Shaping a nanobody against a NadR/Ttd14 AAA domain

The target was a NadR/Ttd14 AAA domain-containing protein from Rhodospirillales, and the sequence used may be only one domain of it. The binder was a nanobody, numbered here sequentially along its chain. All structures and binding effects below were computed, and none was measured.

Target sequence: MRVAITGSAGTGKTTVAKALAARADVAFVADGLRRRIEDGLVLGRLDRDQLKDLFEELYDEHQAELALAARMRGGAVSDRCCLDFLVLWLYHGLGDDDSRTAGLAHRAFRDLAEYGAVVVMPWGVLPPVDDGAPAANPWPQLHFHALFEGMARDHIEGRRLLRLPRDILDATARVDWIHARVSGDR

Starting nanobody: QVQLVESGGRLVQTGGSLRLSCAASGDTSNIKLTGWFRQAPGKEREFVAAIFVKTKSTYYADSVAGRFTISRDNAKNTVALQMNSLKPEDTAIYYCAADERFRGTDDWDYWGQGTQVTVSS

The site was mostly helical. One stretch of the target ran from the acidic Glu57, Asp60, Glu61 and Glu65 to the nonpolar Ala64, Leu68, Ala69 and Met72, with Arg71 and Arg73 at its end. Another helical stretch supplied Arg35, Arg36 and Asp39, following a strand and loop that held Val29 and Ala30.

The starting nanobody engaged this surface largely through its CDR2 loop, helped by Phe102 and Asp106 in CDR3 and Phe47 in the framework. Each candidate was built from, and compared with, the best design so far, called the reference.

The first candidate carried K54R and T55S in CDR2 and was more likely to bind, by the model. Lys54 had formed a salt bridge with target Glu57 and packed on Glu61. Arg54 did neither, though it still lay against the like-charged target Arg36, and the binder's Lys32 now paired with Glu57. Ser55 kept the threonine's hydrogen bond to target Glu65, while its backbone hydrogen bond moved from Arg35 to Glu61. Neither mutation could be credited alone, and both entered the reference.

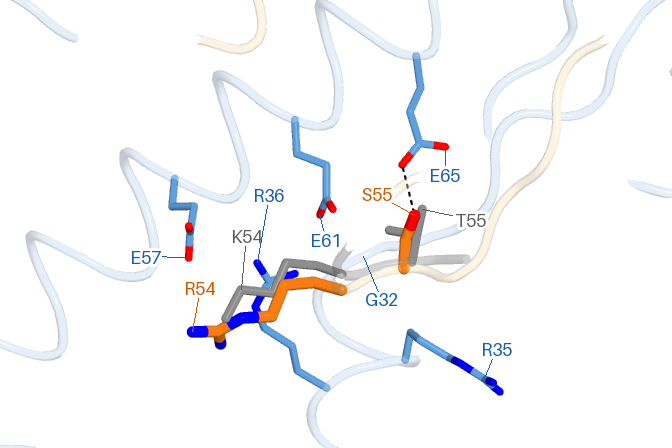
K54R and T55S near target Arg35, Arg36, Glu57, Glu61 and Glu65, with old side chains gray, new ones orange and target residues blue. The close-ups each come from a single predicted structure, whose polar contacts are dashed; the text counts only contacts that most of the models share.

Combining L33F in CDR1 with S55F made the nanobody far less likely to bind, by the model, and no reliable pose emerged. Leu33 had only grazed target Leu68, whereas Ser55 had hydrogen-bonded to Glu61 and Glu65. A phenyl ring is bulky and has no hydroxyl to offer a carboxylate, although either mutation could have been responsible.

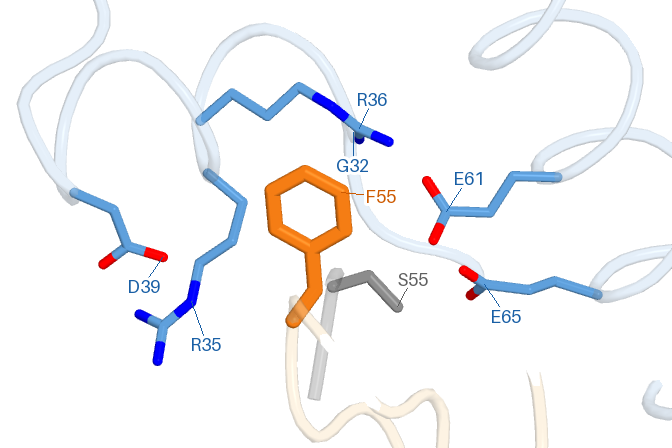
S55F laid onto the reference pose, near target Arg35, Arg36, Glu61 and Glu65.

With F52R in CDR2, the model judged binding far less likely and could not place the nanobody with confidence. Phe52 had packed on target Ala64, Glu65 and Leu68. Arginine might seem a good partner for the glutamate, but the result suggested that this spot needed a nonpolar face to cover the alanine and leucine.

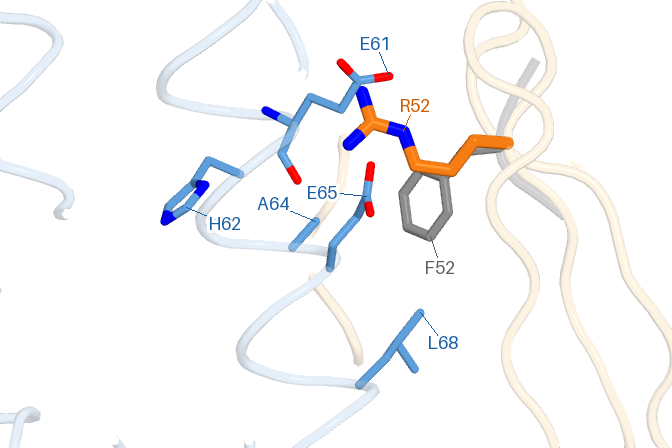
F52R laid onto the reference pose, near target Ala64, Glu65 and Leu68.

The CDR3 pair F102R and D106W was also far less likely to bind, by the model, and its position on the target was uncertain. Phe102 had lain across target Glu57, Asp60, Glu61 and Ala64, and Asp106 had formed a salt bridge with Arg71. The candidate removed a packing ring and a complementary charge together, so their costs could not be separated.

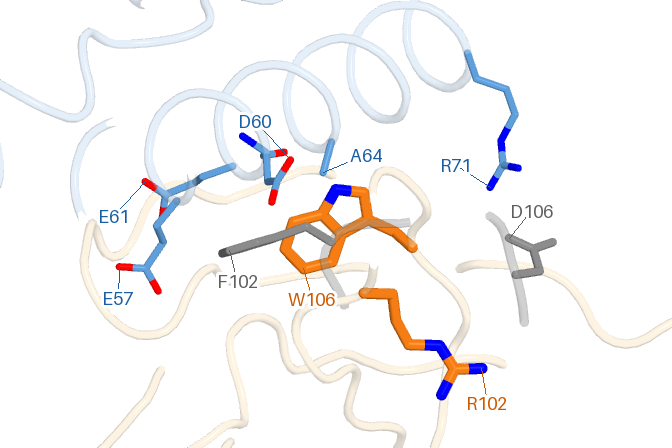
F102R and D106W laid onto the reference pose, near target Asp60, Glu61, Ala64 and Arg71.

Y59L, alone in CDR2, left the nanobody far less likely to bind in the model, with no dependable pose. Tyr59 had hydrogen-bonded to target Glu65 while packing on that residue and Ala69. Leucine is hydrophobic but shorter and without a hydroxyl, so it probably could not serve the polar and nonpolar parts of this surface at once.

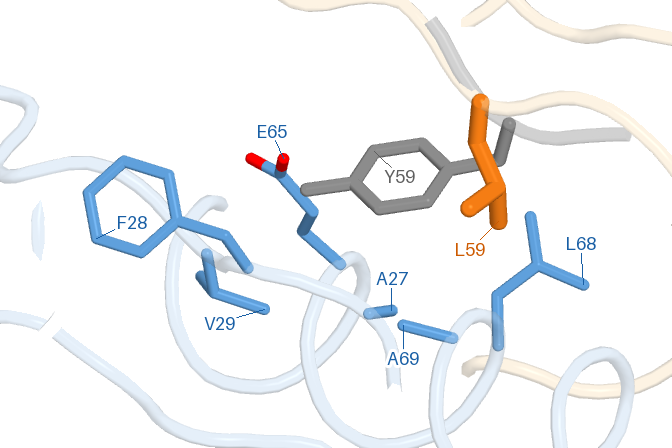
Y59L near target Val29, Glu65, Leu68 and Ala69.

A candidate with S57R in CDR2 and F102L was less likely to bind, by the model. The binder's Arg57 replaced the serine's hydrogen bond to target Glu65 with a salt bridge and packing, but neighbouring Ser55 lost its own bond to Glu65. Leu102 still touched target Asp60 and Ala64 but no longer covered Glu57 or Glu61, and the binder's Lys32 switched from Glu57 to Asp60. A new salt bridge was thus no guarantee of a better design.

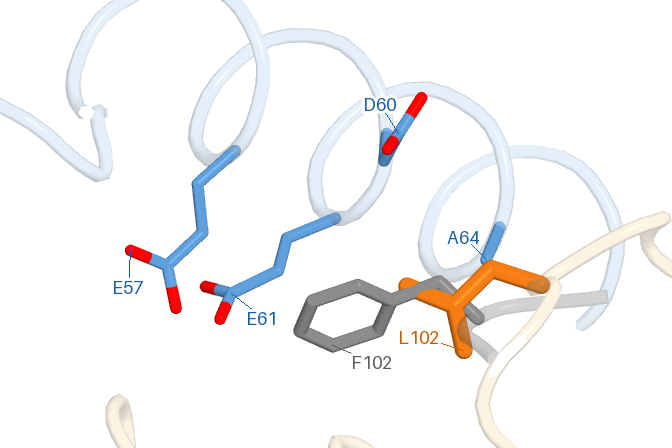
F102L near target Glu57, Asp60, Glu61 and Ala64.

When F52Y was paired with S55F, the model found binding far less likely and settled on no convincing pose. Tyrosine added a hydroxyl to the ring that had packed on target Ala64, Glu65 and Leu68, while phenylalanine removed the one that had bonded to Glu65. Since S55F had appeared in an earlier setback, this said little about tyrosine at position 52.

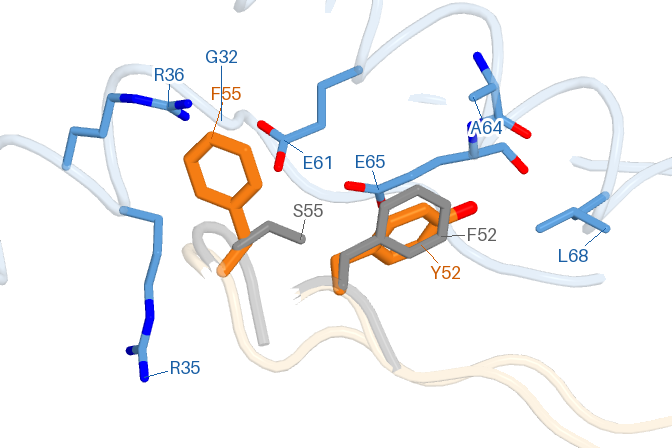
F52Y and S55F laid onto the reference pose, near target Glu61, Ala64, Glu65 and Leu68.

F102I on its own was far less likely to bind, by the model. Where the phenyl ring had spanned target Glu57, Asp60, Glu61 and Ala64, isoleucine reached only Ala64. The binder's Lys32 also lost its salt bridge to Glu57, and new packing by Arg54 and Ser55 did not compensate. Hydrophobicity alone seemed insufficient here, probably because a broad, flat ring covers more of the helix.

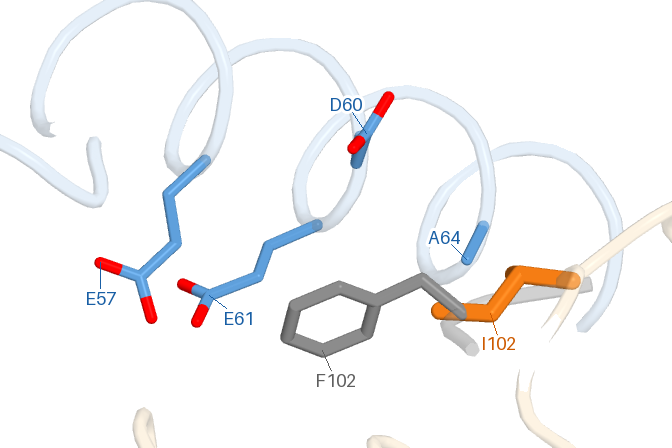
F102I near target Glu57, Asp60, Glu61 and Ala64.

The single mutation R54Q made the nanobody more likely to bind, by the model. Arg54 had packed on target Arg36, holding like charges close together. Gln54 kept that packing with a neutral, polar side chain, so relief of repulsion was the likely reason for the gain. This candidate became the reference.

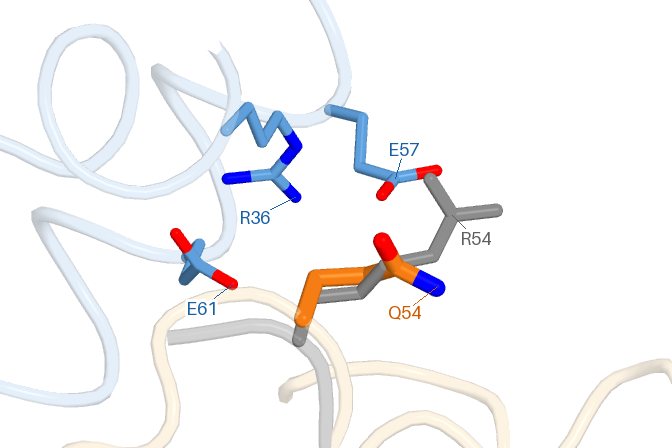
R54Q near target Arg36, Glu57 and Glu61.

Next came Y59N with G104S in CDR3, a pair the model rated less likely to bind. Asn59 packed on target Leu68 but gave up the tyrosine's hydrogen bond to Glu65 and its packing on Glu65 and Ala69. Gly104 had hardly touched the target, whereas Ser104 packed on Ala67 and Leu68 and made a backbone hydrogen bond to Arg71. These gains apparently fell short of replacing the tyrosine, and the reference stood.

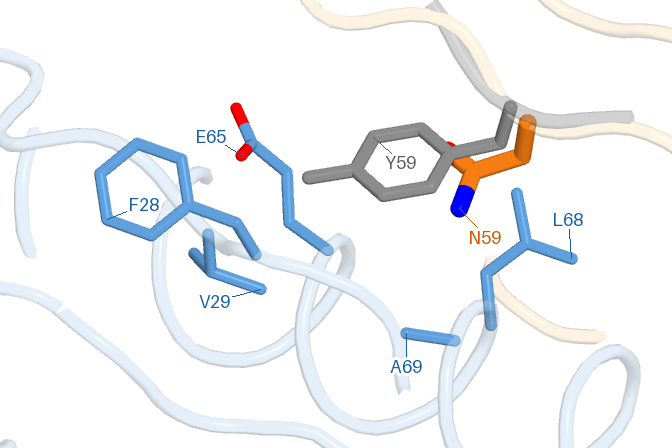
Y59N near target Glu65, Leu68 and Ala69.

L33I together with the reversion Q54R was far less likely to bind, by the model. Ile33 only brushed target Leu68, as leucine had. Arg54 gained a salt bridge to target Glu57 but again sat beside Arg36, and the binder's Arg103 approached the like-charged target Arg107. Meanwhile the binder lost its salt bridges from Lys32 to Glu57 and from Lys56 to Asp39, along with the backbone bond from Ser55 to Glu61.

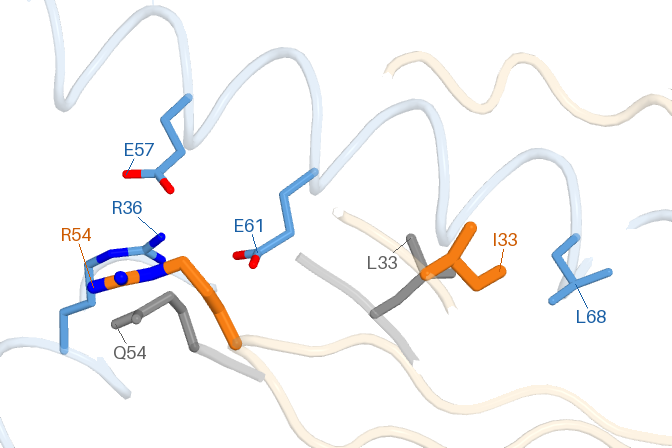
Q54R and L33I near target Arg36, Glu57, Glu61 and Leu68.

Tested alone, L33I was about as likely to bind as the reference, by the model, and was not kept. The side chain traded a faint contact with target Leu68 for an equally faint one with Ala64. Its neutrality pointed to Arg54 as the main liability in the previous candidate.

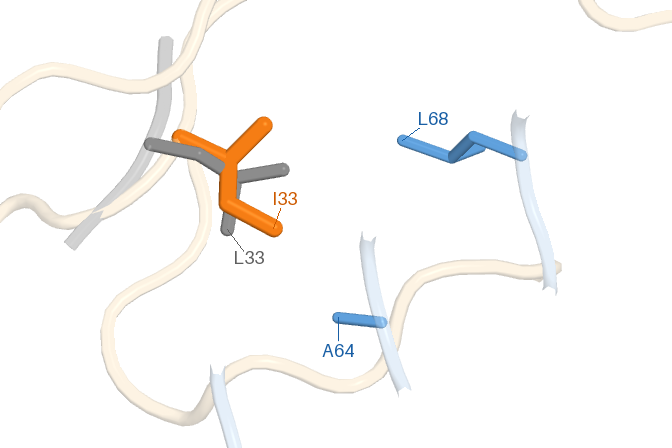
L33I near target Ala64 and Leu68.

For K32E in CDR1 with F102I, the model found binding far less likely and gave no trustworthy pose. The binder's Lys32 had paired with target Glu57, so glutamate would be expected to turn attraction into repulsion. However, F102I had already been very costly alone, which left the share of the charge reversal unknown.

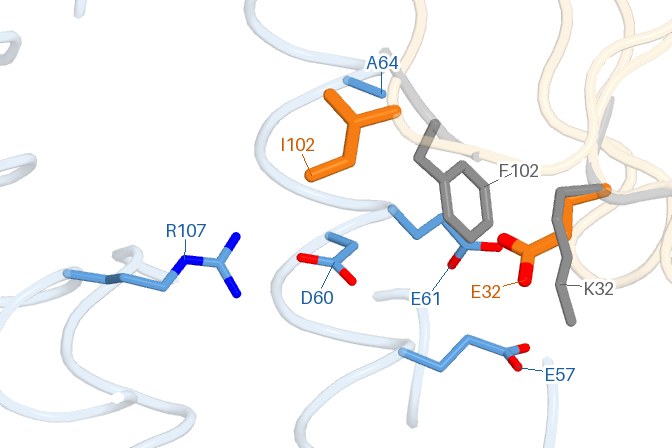
K32E and F102I laid onto the reference pose, near target Glu57, Asp60, Glu61 and Ala64.

S55F by itself was far less likely to bind, by the model, and again the complex could not be modelled confidently. The serine had hydrogen-bonded to target Glu61 and Glu65, and a large nonpolar ring probably neither fitted there nor satisfied these acids. This mutation could have accounted for both earlier setbacks that included it, leaving L33F and F52Y unresolved.

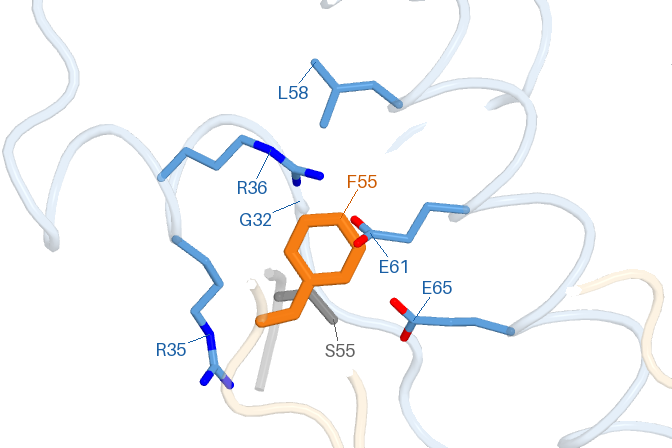
S55F laid onto the reference pose, near target Arg35, Arg36, Glu61 and Glu65.

S55T with D106S left the nanobody about as likely to bind, by the model, and the reference was unchanged. Thr55 preserved the hydrogen bond to target Glu65, moved its backbone bond from Glu61 to Arg35, and packed on Arg35 and Glu65. Ser106 lost the salt bridge to Arg71 and found no lasting partner, while the binder's Tyr59 and Asp62 replaced Phe47 against target Met72. The Arg71 bridge appeared dispensable, at least in this combination.

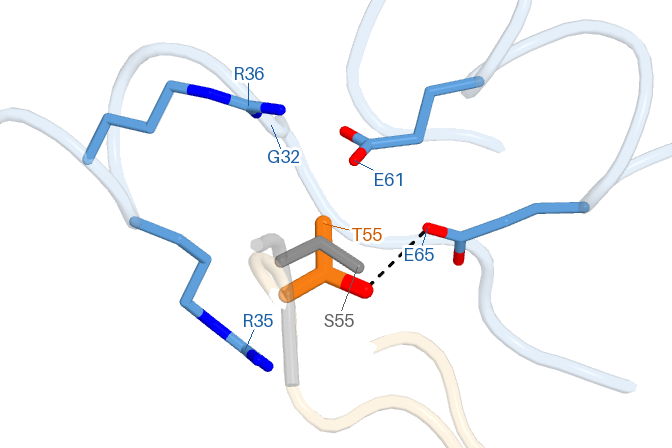
S55T near target Arg35, Glu61 and Glu65.

With S57N and F102Y, the nanobody was more likely to bind, by the model. The binder's Asn57 kept a hydrogen bond to target Glu65, added one to the backbone of Ala30, and packed on both residues. Tyr102 retained the phenylalanine's packing and hydrogen-bonded to target Glu57, while the binder's Tyr59 gained contact with Val29. Each mutation extended an interaction without sacrificing the old one, though their contributions were not isolated. Both passed into the reference.

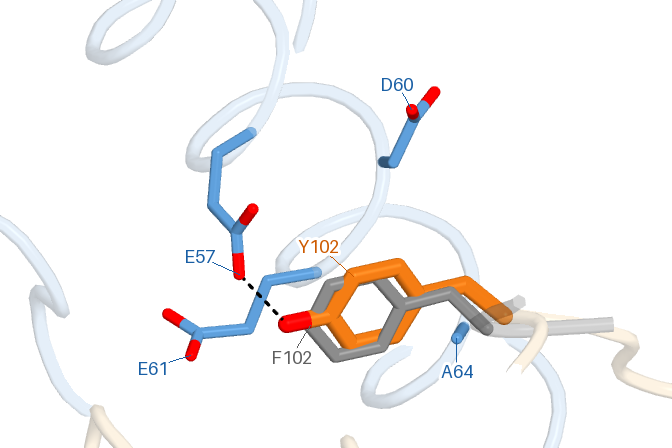
F102Y near target Glu57, Asp60, Glu61 and Ala64.

The reversions S55T and Y102F together were less likely to bind, by the model. Phe102 packed as tyrosine had but could not hydrogen-bond to target Glu57. Thr55 kept its bonds to Arg35 and Glu65 but only packed on Glu61. The binder's Asn57 left target Ala30 for Arg35, and Tyr59 lost Val29. Because S55T had been tolerated in another pairing, the missing tyrosine hydroxyl was a plausible cause, although threonine may also have disturbed the loop.

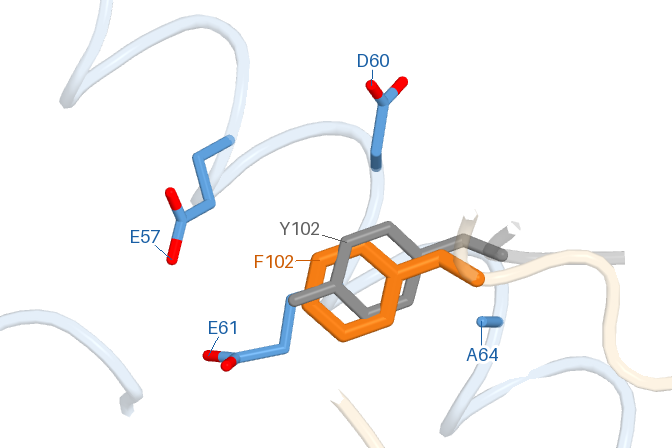
Y102F near target Glu57, Asp60, Glu61 and Ala64.

Introducing S55D and N57D made binding far less likely, by the model, and no credible pose was found. The binder's Ser55 and Asn57 had both hydrogen-bonded to target Glu65. Aspartate is similarly compact, but it normally cannot donate a side-chain hydrogen bond, and its negative charge would be expected to repel the glutamate.

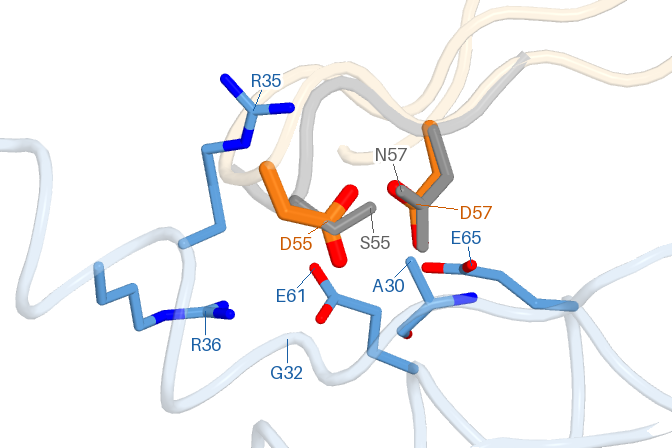
S55D and N57D laid onto the reference pose, near target Ala30, Arg35, Glu61 and Glu65.

The best design overall therefore differed from the start by K54Q, T55S, S57N and F102Y. By the model it was far more likely to bind than the starting nanobody, and its interface was predicted with confidence.

Final nanobody: QVQLVESGGRLVQTGGSLRLSCAASGDTSNIKLTGWFRQAPGKEREFVAAIFVQSKNTYYADSVAGRFTISRDNAKNTVALQMNSLKPEDTAIYYCAADERYRGTDDWDYWGQGTQVTVSS

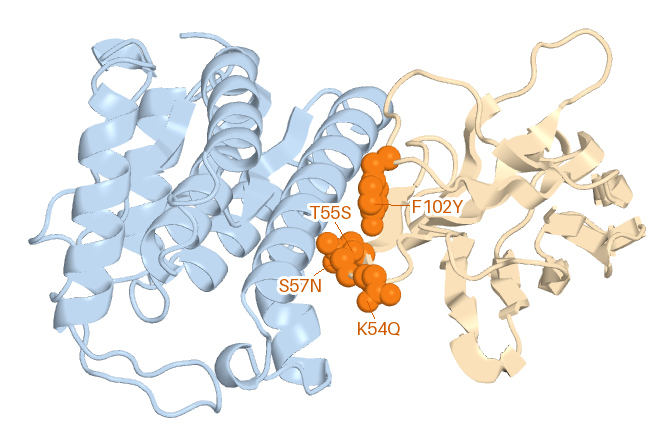
The whole final complex, with the target pale blue, the binder pale orange and the side chains that differ from the start as orange spheres.

For this target, the predictions favored a binder that surrounds Glu65 with neutral hydrogen-bond donors and lays aromatic rings along its helix. In CDR2 this meant a small hydroxyl side chain at position 55, asparagine at 57 reaching target Ala30, tyrosine at 59, and phenylalanine at 52 over target Ala64 and Leu68. Position 54 was best neutral and polar beside target Arg36. In CDR3, position 102 called for an aromatic ring, with tyrosine also able to bond to target Glu57. Around this core, the final model paired the binder's Lys32, Lys56 and Asp62 with target Glu57, Asp39 and Arg73, respectively, and packed Phe47 on Leu68 and Met72, though these contacts were not tested individually.

The predictions disfavored arginine at binder positions 52 and 54, a bulky ring at 55, aspartates together at 55 and 57, and smaller, nonaromatic side chains at 59 or 102. Although much of the site was acidic, added positive charge brought no dependable benefit, and the favored design instead kept its aromatic packing and extended it with neutral hydrogen bonds.